The target is a DOG1 domain-containing protein from Cannabaceae.

Target sequence: MEEEIENISVSIAAMGHKIDGLVNAAKDNGEVVELQAKLAFELQKVRGQLSDRDVFRALNILATNYDLLRVFSAMPREMKVAYVRDLGTYGIR

Starting nanobody, numbered sequentially like the target: DVQLVESGGGSVQAGGSLRLSCAASGRGFTIRMMAWFRQAPGKEREFVVAILRRTGYTSYADSVKGRFTISVDNAKDTVYLQMNSLKPEDTAVYYCAALLRSLEDRRFRIYWGLGTQVTVSS

Modelled complex:
Amino acid sequence: MEEEIENISVSIAAMGHKIDGLVNAAKDNGEVVELQAKLAFELQKVRGQLSDRDVFRALNILATNYDLLRVFSAMPREMKVAYVRDLGTYGIR
Amino acid sequence: DVQLVESGGGSVQAGGSLRLSCAASGRGFTIRMMAWFRQAPGKEREFVVAILRRTGYTSYADSVKGRFTISVDNAKDTVYLQMNSLKPEDTAVYYCAALLRSLEDRRFRIYWGLGTQVTVSS
Repeated sequence: MEEEIENISVSIAAMGHKIDGLVNAAKDNGEVVELQAKLAFELQKVRGQLSDRDVFRALNILATNYDLLRVFSAMPREMKVAYVRDLGTYGIR
Repeated sequence: DVQLVESGGGSVQAGGSLRLSCAASGRGFTIRMMAWFRQAPGKEREFVVAILRRTGYTSYADSVKGRFTISVDNAKDTVYLQMNSLKPEDTAVYYCAALLRSLEDRRFRIYWGLGTQVTVSS
């Protein structure tokens, strides 16, 4: 429960460090870094409307896919919830 | 290859209407979401509306609620944006975006159209 949220936050931090190195080489994109830093915070705002599995999957997909992250960041909160649910829950076969 | 082609842009006086369309072409994917964004000169690209294909769930930006309506045809390859009661502040390049999932590798990608200009004059 809290341990899973903490592990997700740690995974995002570790991913952020690796991504920082790559972004510096690819001409630092301050927008991308800012959006990545806000991702866990934005997901936490809607955490009660999402399963732990939805949150974990969304972090993995969005943190490493900048176009998806950018779209997620721009949409209203209610659409963020629907978007995240669509990304994860229905793709399992 | 996936292509999104917008059409229907143009100039209109305030209070007028326009209908945009965006056709997706290509194979080997499922469409999960279709969306419209817009960008006025000197501003960031902003969300207008999106619709999820699986559920039909639709969410509009507050600035366009009640004036704009998104719809899809039965084949769900084309999305439309009906824009009524247009205002000068609606002037922007309108971009279609699609969230696709590849059938081969199951990866998600966002595809963007090239945009269509909408100009609303007083």

Every structure and effect described here comes from computational prediction rather than measurement.

The first variant substitutes F to M at position 108, in the binder's CDR3, and predicted affinity decreases. In the starting design, which is the baseline, F108 rests against the target's I61, L68 and L87, while its backbone hydrogen-bonds to the target's N65. The variant cannot be placed reliably on the target, so its contacts are unknown. Methionine is also hydrophobic, but a flexible chain may fill this patch less well than a flat ring.

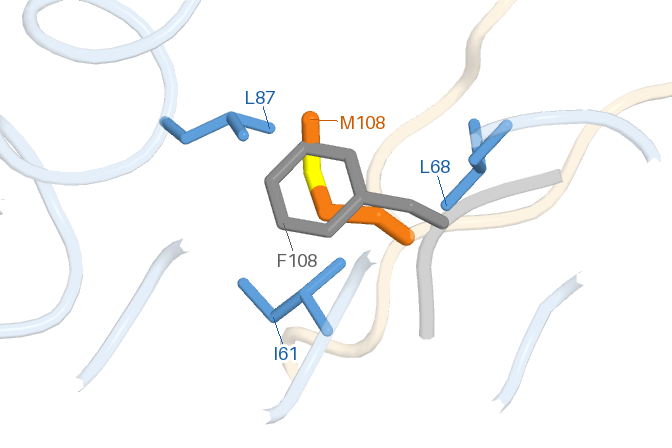
F to M at position 108 near the target's I61, L68 and L87, with the old side chain gray, the new one orange and target residues blue. Throughout, dashed lines are the polar contacts of just the one model drawn; the text counts only contacts that most of the models share.

With I to Y at position 110, also in CDR3, predicted affinity decreases sharply. The baseline's I110 lies against the target's D67, L68 and V71. No dependable binding arrangement emerges for tyrosine, whose ring and hydroxyl may be too much for a spot that suits a compact aliphatic group.

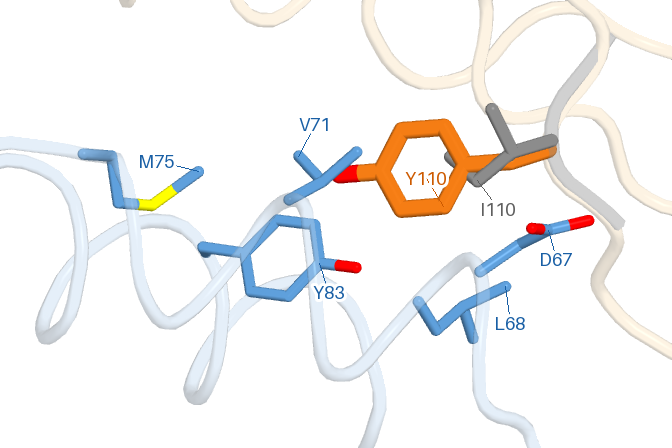
I to Y at position 110, laid onto the baseline's pose, with the target's D67, L68 and V71.

The next variant pairs R to Y at position 32, in CDR1, with S to L at position 59, in CDR2. Predicted affinity decreases steeply. R32 forms a salt bridge with the target's D86 and a hydrogen bond to its backbone, while S59 hydrogen-bonds to the target's E78 and touches M79. Tyrosine lacks the charge and leucine the hydroxyl, but the resulting complex is uncertain and the two effects cannot be separated.

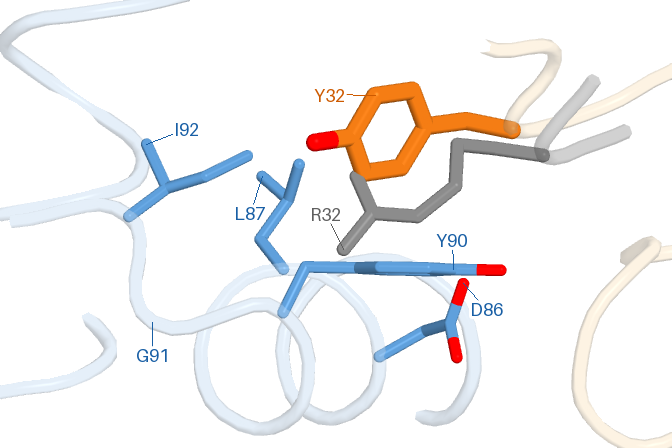
R to Y at position 32, with the target's D86, L87 and Y90.

Combining L to V at position 52, in CDR2, with F to A at position 108 decreases predicted affinity. L52 covers the target's M79 and A82, and F108 covers the patch around the target's L68. Both substitutions remove hydrophobic bulk, so either could be responsible, and the variant has no trustworthy pose to examine.

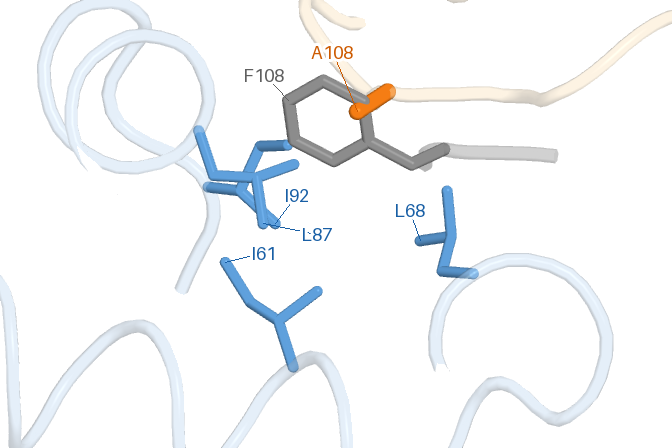
F to A at position 108, with the target's I61, L68, L87 and I92.

Predicted affinity also decreases for R to K at position 32. Lysine keeps the positive charge that pairs with the target's D86, yet its placement is unresolved. Charge alone apparently does not reproduce what arginine does in this baseline, perhaps because lysine offers a different reach and hydrogen-bonding geometry.

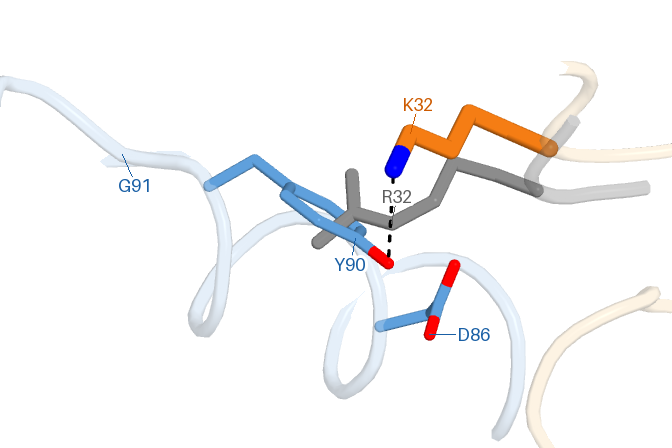
R to K at position 32, with the target's D86, Y90 and G91.

Substituting I to F at position 110 decreases predicted affinity, again leaving the complex poorly defined. Phenylalanine has no hydroxyl, so polarity alone is unlikely to explain the earlier tyrosine result. The surface at the target's L68 and V71 seems to accommodate isoleucine better than an aromatic ring.

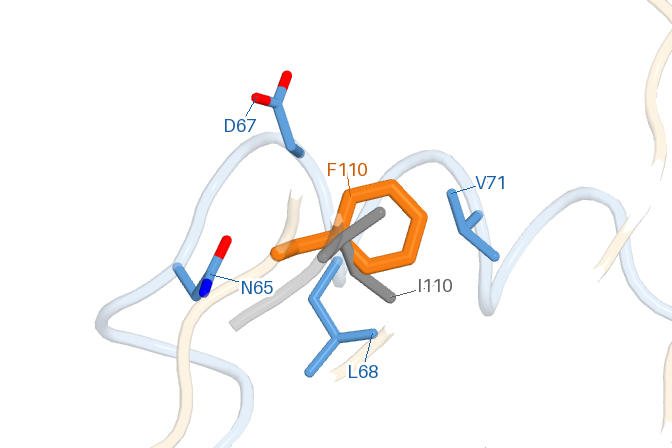
I to F at position 110, with the target's N65, D67, L68 and V71.

For R to H at position 32, predicted affinity decreases. Histidine is shorter than arginine and mostly uncharged at neutral pH, making it an unlikely substitute in the salt bridge to the target's D86. This remains an inference, since the variant's position on the target is uncertain.

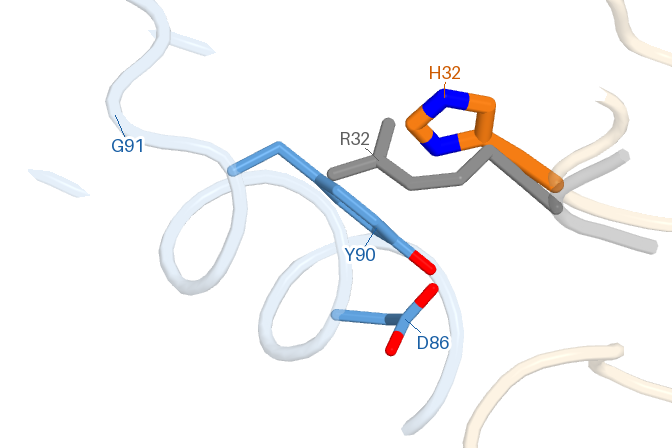
R to H at position 32, with the target's D86, Y90 and G91.

A large decrease in predicted affinity follows S to R at position 59. Arginine could in principle pair with the target's E78, but no credible binding mode appears. Serine already hydrogen-bonds to that glutamate while touching the target's M79, and there may be little room for a long side chain.

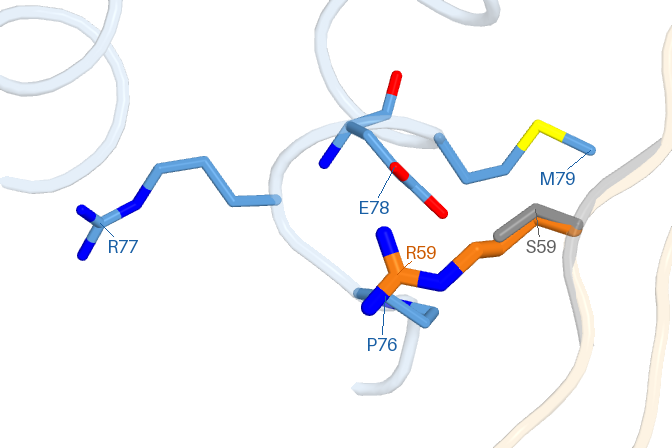
S to R at position 59, laid onto the baseline's pose, with the target's P76, R77, E78 and M79.

With L to D at position 99, in CDR3, predicted affinity increases greatly. Leucine touches the target's L68, whereas aspartate sits against the target's Y83 and hydrogen-bonds to it. A carboxylate is a good acceptor for a tyrosine hydroxyl, which may explain why it suits these largely hydrophobic surroundings.

Other contacts adjust too. The binder's R32 gives up its hydrogen bond to the backbone of the target's D86 and settles against Y83 and L87, while the binder's framework residue F37 reaches the target's A74. This variant becomes the baseline.

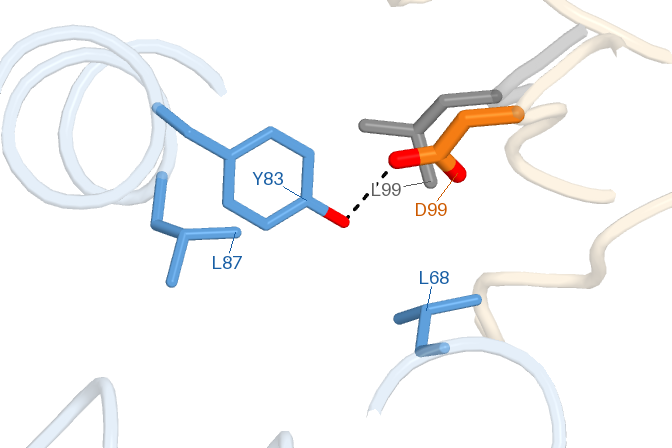
L to D at position 99, with the target's L68, Y83 and L87.

The following variant joins L to V at position 52 with R to I at position 109, in CDR3, and predicted affinity decreases. L52 now spans the target's M79, A82, Y83 and D86, but valine retains only D86. Either residue at binder position 109 merely grazes the target's L68. Lost packing at position 52 is the likelier cause, although neither substitution is tested alone and neighboring contacts also shift.

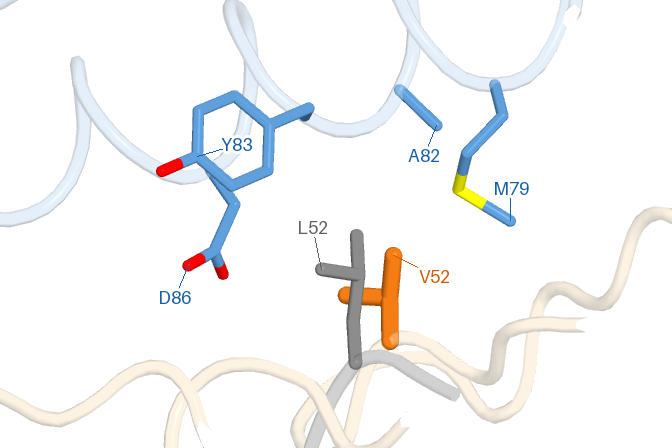
L to V at position 52, with the target's M79, A82, Y83 and D86.

Predicted affinity decreases when Y to N at position 57 accompanies S to N at position 59, both in CDR2. Y57 lies across the target's M79 and A82, while N57 only brushes A82. The binder's N59 stays against the target's E78 and M79 but lacks serine's hydrogen bond. Both losses may contribute, as may the binder's F108 parting from the target's I92.

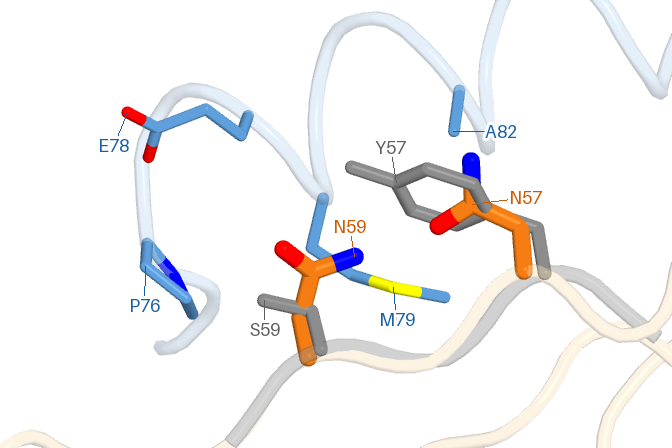
Y to N at position 57 and S to N at position 59, with the target's E78, M79 and A82.

Substituting I to K at position 110 decreases predicted affinity markedly, and the binder has no well-supported placement. The target's D67 might seem to invite a positive charge, but isoleucine also covers the target's L68 and V71. A long, charged side chain is probably a poor match for those nonpolar neighbors.

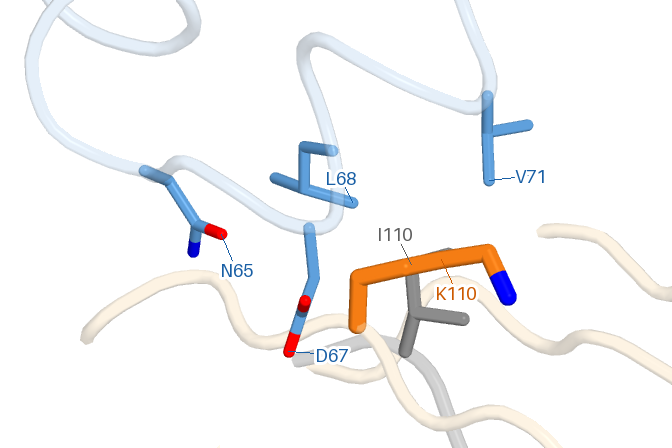
I to K at position 110, with the target's N65, D67, L68 and V71.

R to W at position 101, in CDR3, leaves predicted affinity essentially unchanged. Arginine touches the target's Y90, and the broad tryptophan ring keeps that contact while extending to I92. Meanwhile, the binder's R32 loses touch with the target's L87, which may offset the added packing. The baseline keeps R101.

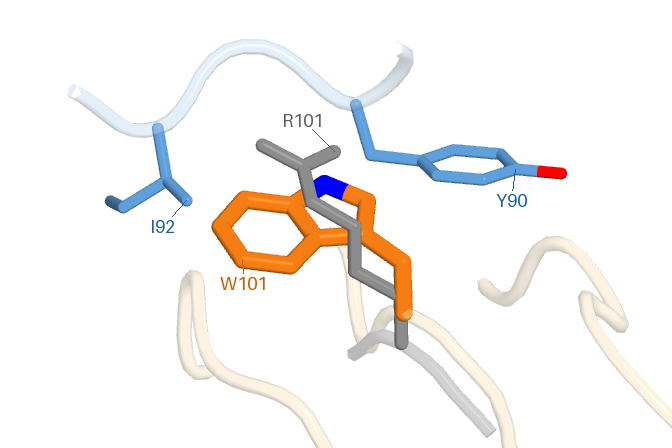
R to W at position 101, with the target's Y90 and I92.

With M to Y at position 33, in CDR1, predicted affinity decreases strongly. Methionine nestles among the target's M75, M79 and Y83, and tyrosine keeps these partners while adding V71. However, the binder's F47 separates from the target's M75, and the binder's A50 from M79. The rigid ring seems to gain its own contact at its neighbors' expense.

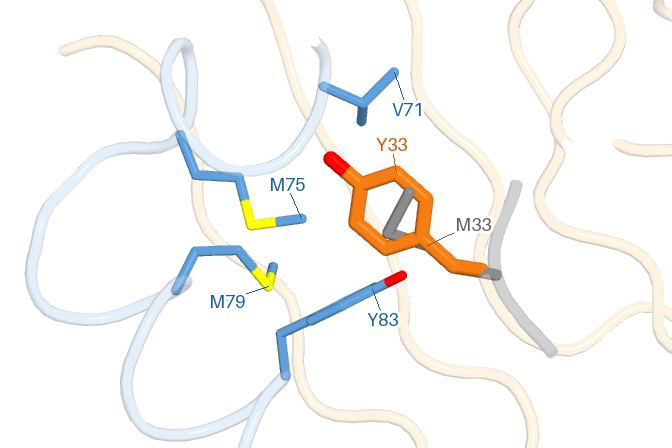
M to Y at position 33, with the target's V71, M75, M79 and Y83.

Predicted affinity holds about level for R to G at position 106 together with I to V at position 110, both in CDR3. Neither arginine nor glycine engages the target consistently. Valine preserves isoleucine's contacts with the target's D67, L68 and V71, supporting a preference for compact, branched side chains there. The binder's R54 loses a hydrogen bond to the target's T89, with no evident cost. Neither substitution is carried forward.

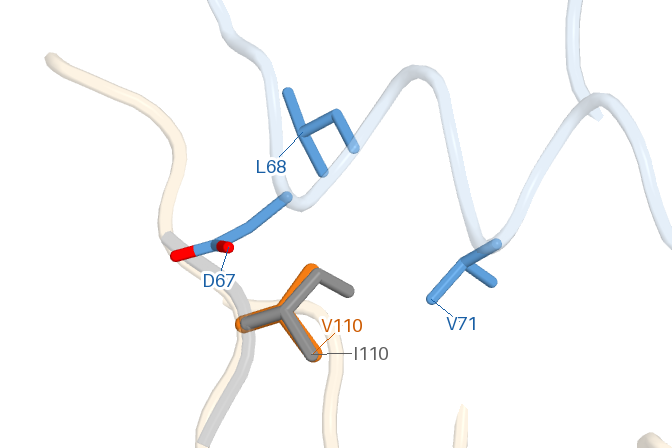
I to V at position 110, with the target's D67, L68 and V71.

Pairing A to Y at position 50, in CDR2, with R to F at position 101 decreases predicted affinity severely. In the baseline, A50 touches the target's M79 and R101 touches Y90, but the variant yields no reliable complex. Since position 101 tolerates tryptophan, crowding at position 50 is the more plausible explanation, though this pair cannot establish it.

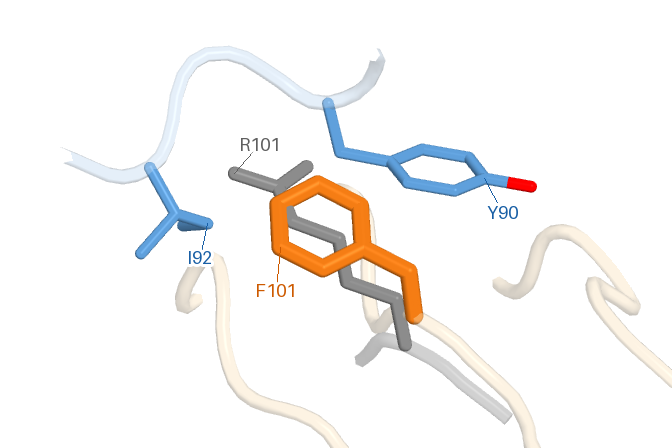
R to F at position 101, with the target's Y90 and I92.

D to Y at position 99 brings a large decrease in predicted affinity. Tyrosine touches the target's L68, Y83 and L87 and hydrogen-bonds to D86, but gives up aspartate's hydrogen bond to Y83. The binder's R32 regains its bond to the backbone of the target's D86 while leaving Y83 and L87, and the binder's M33 loses the target's M79. As with leucine, bulk here seems less useful than a short acceptor for the target's Y83.

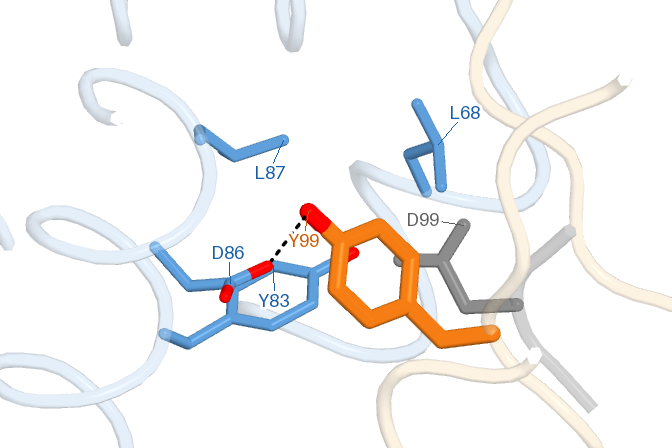
D to Y at position 99, with the target's L68, Y83, D86 and L87.

Combining R to A at position 32 with R to W at position 101 increases predicted affinity. R32 hydrogen-bonds to the target's Y83, forms the salt bridge with D86 and lies against L87 and Y90, whereas alanine touches only Y90. The binder's W101 again covers the target's Y90 and I92, and its R54 loses the hydrogen bond to the target's T89.

Because tryptophan alone makes little difference on this baseline, the gain points to alanine or to the combination. The contacts do not explain it, though arginine's polar bonds may not repay the cost of burying a flexible, charged group. Both substitutions enter the baseline.

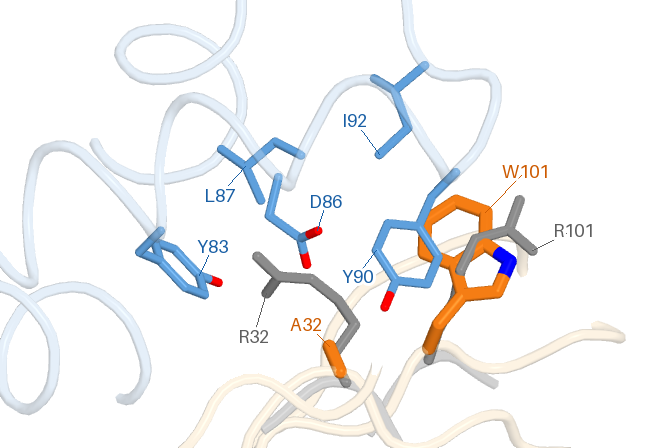
R to A at position 32 and R to W at position 101, with the target's Y83, D86, L87, Y90 and I92.

With A to Y at position 32, predicted affinity decreases sharply. Tyrosine touches the target's Y90, as alanine does, but the binder's W101 and F108 both lose contact with that residue. A large ring here probably obstructs the CDR3 aromatics, so the baseline keeps alanine.

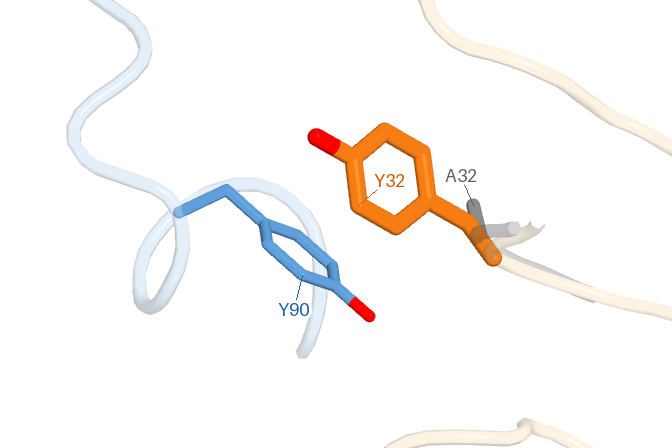
A to Y at position 32, with the target's Y90.

The best design overall carries R to A at position 32, L to D at position 99 and R to W at position 101. Its interface is modelled with confidence, and its predicted affinity is far above that of the starting design.

Final sequence: DVQLVESGGGSVQAGGSLRLSCAASGRGFTIAMMAWFRQAPGKEREFVVAILRRTGYTSYADSVKGRFTISVDNAKDTVYLQMNSLKPEDTAVYYCAADLWSLEDRRFRIYWGLGTQVTVSS

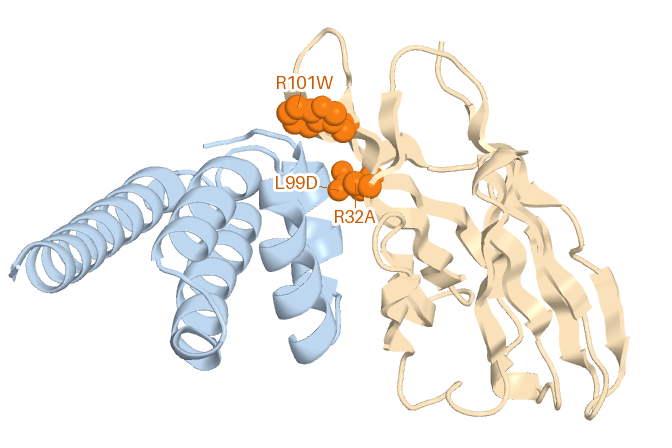
The final complex, with the target pale blue, the binder pale orange and side chains that differ from the start as orange spheres.

For this target, the predictions favor closely fitted hydrophobic packing with well-placed hydrogen bonds. The clearest preference is a short acceptor, aspartate, at binder position 99 facing the target's Y83. They also favor phenylalanine at binder position 108 for the target's I61, L68 and L87, and isoleucine or valine at position 110 for the target's L68 and V71. Near the target's Y90 and I92, the preferred binder combination is a small alanine at position 32 with tryptophan at 101.

Around the target's M79 and A82, the predictions support keeping the binder's flexible M33, hydrophobic L52 and aromatic Y57, with the small S59 bonding to the target's E78. The binder's framework residues F37, F47 and W112, never varied here, cover the target's V71, A74, M75 and P76.

The predictions disfavor aromatic rings at binder positions 32, 33, 99 and 110, and long positive side chains at 59 and 110, even with an acidic target residue nearby. Added contact seems worthwhile only when it leaves the neighboring side chains well seated.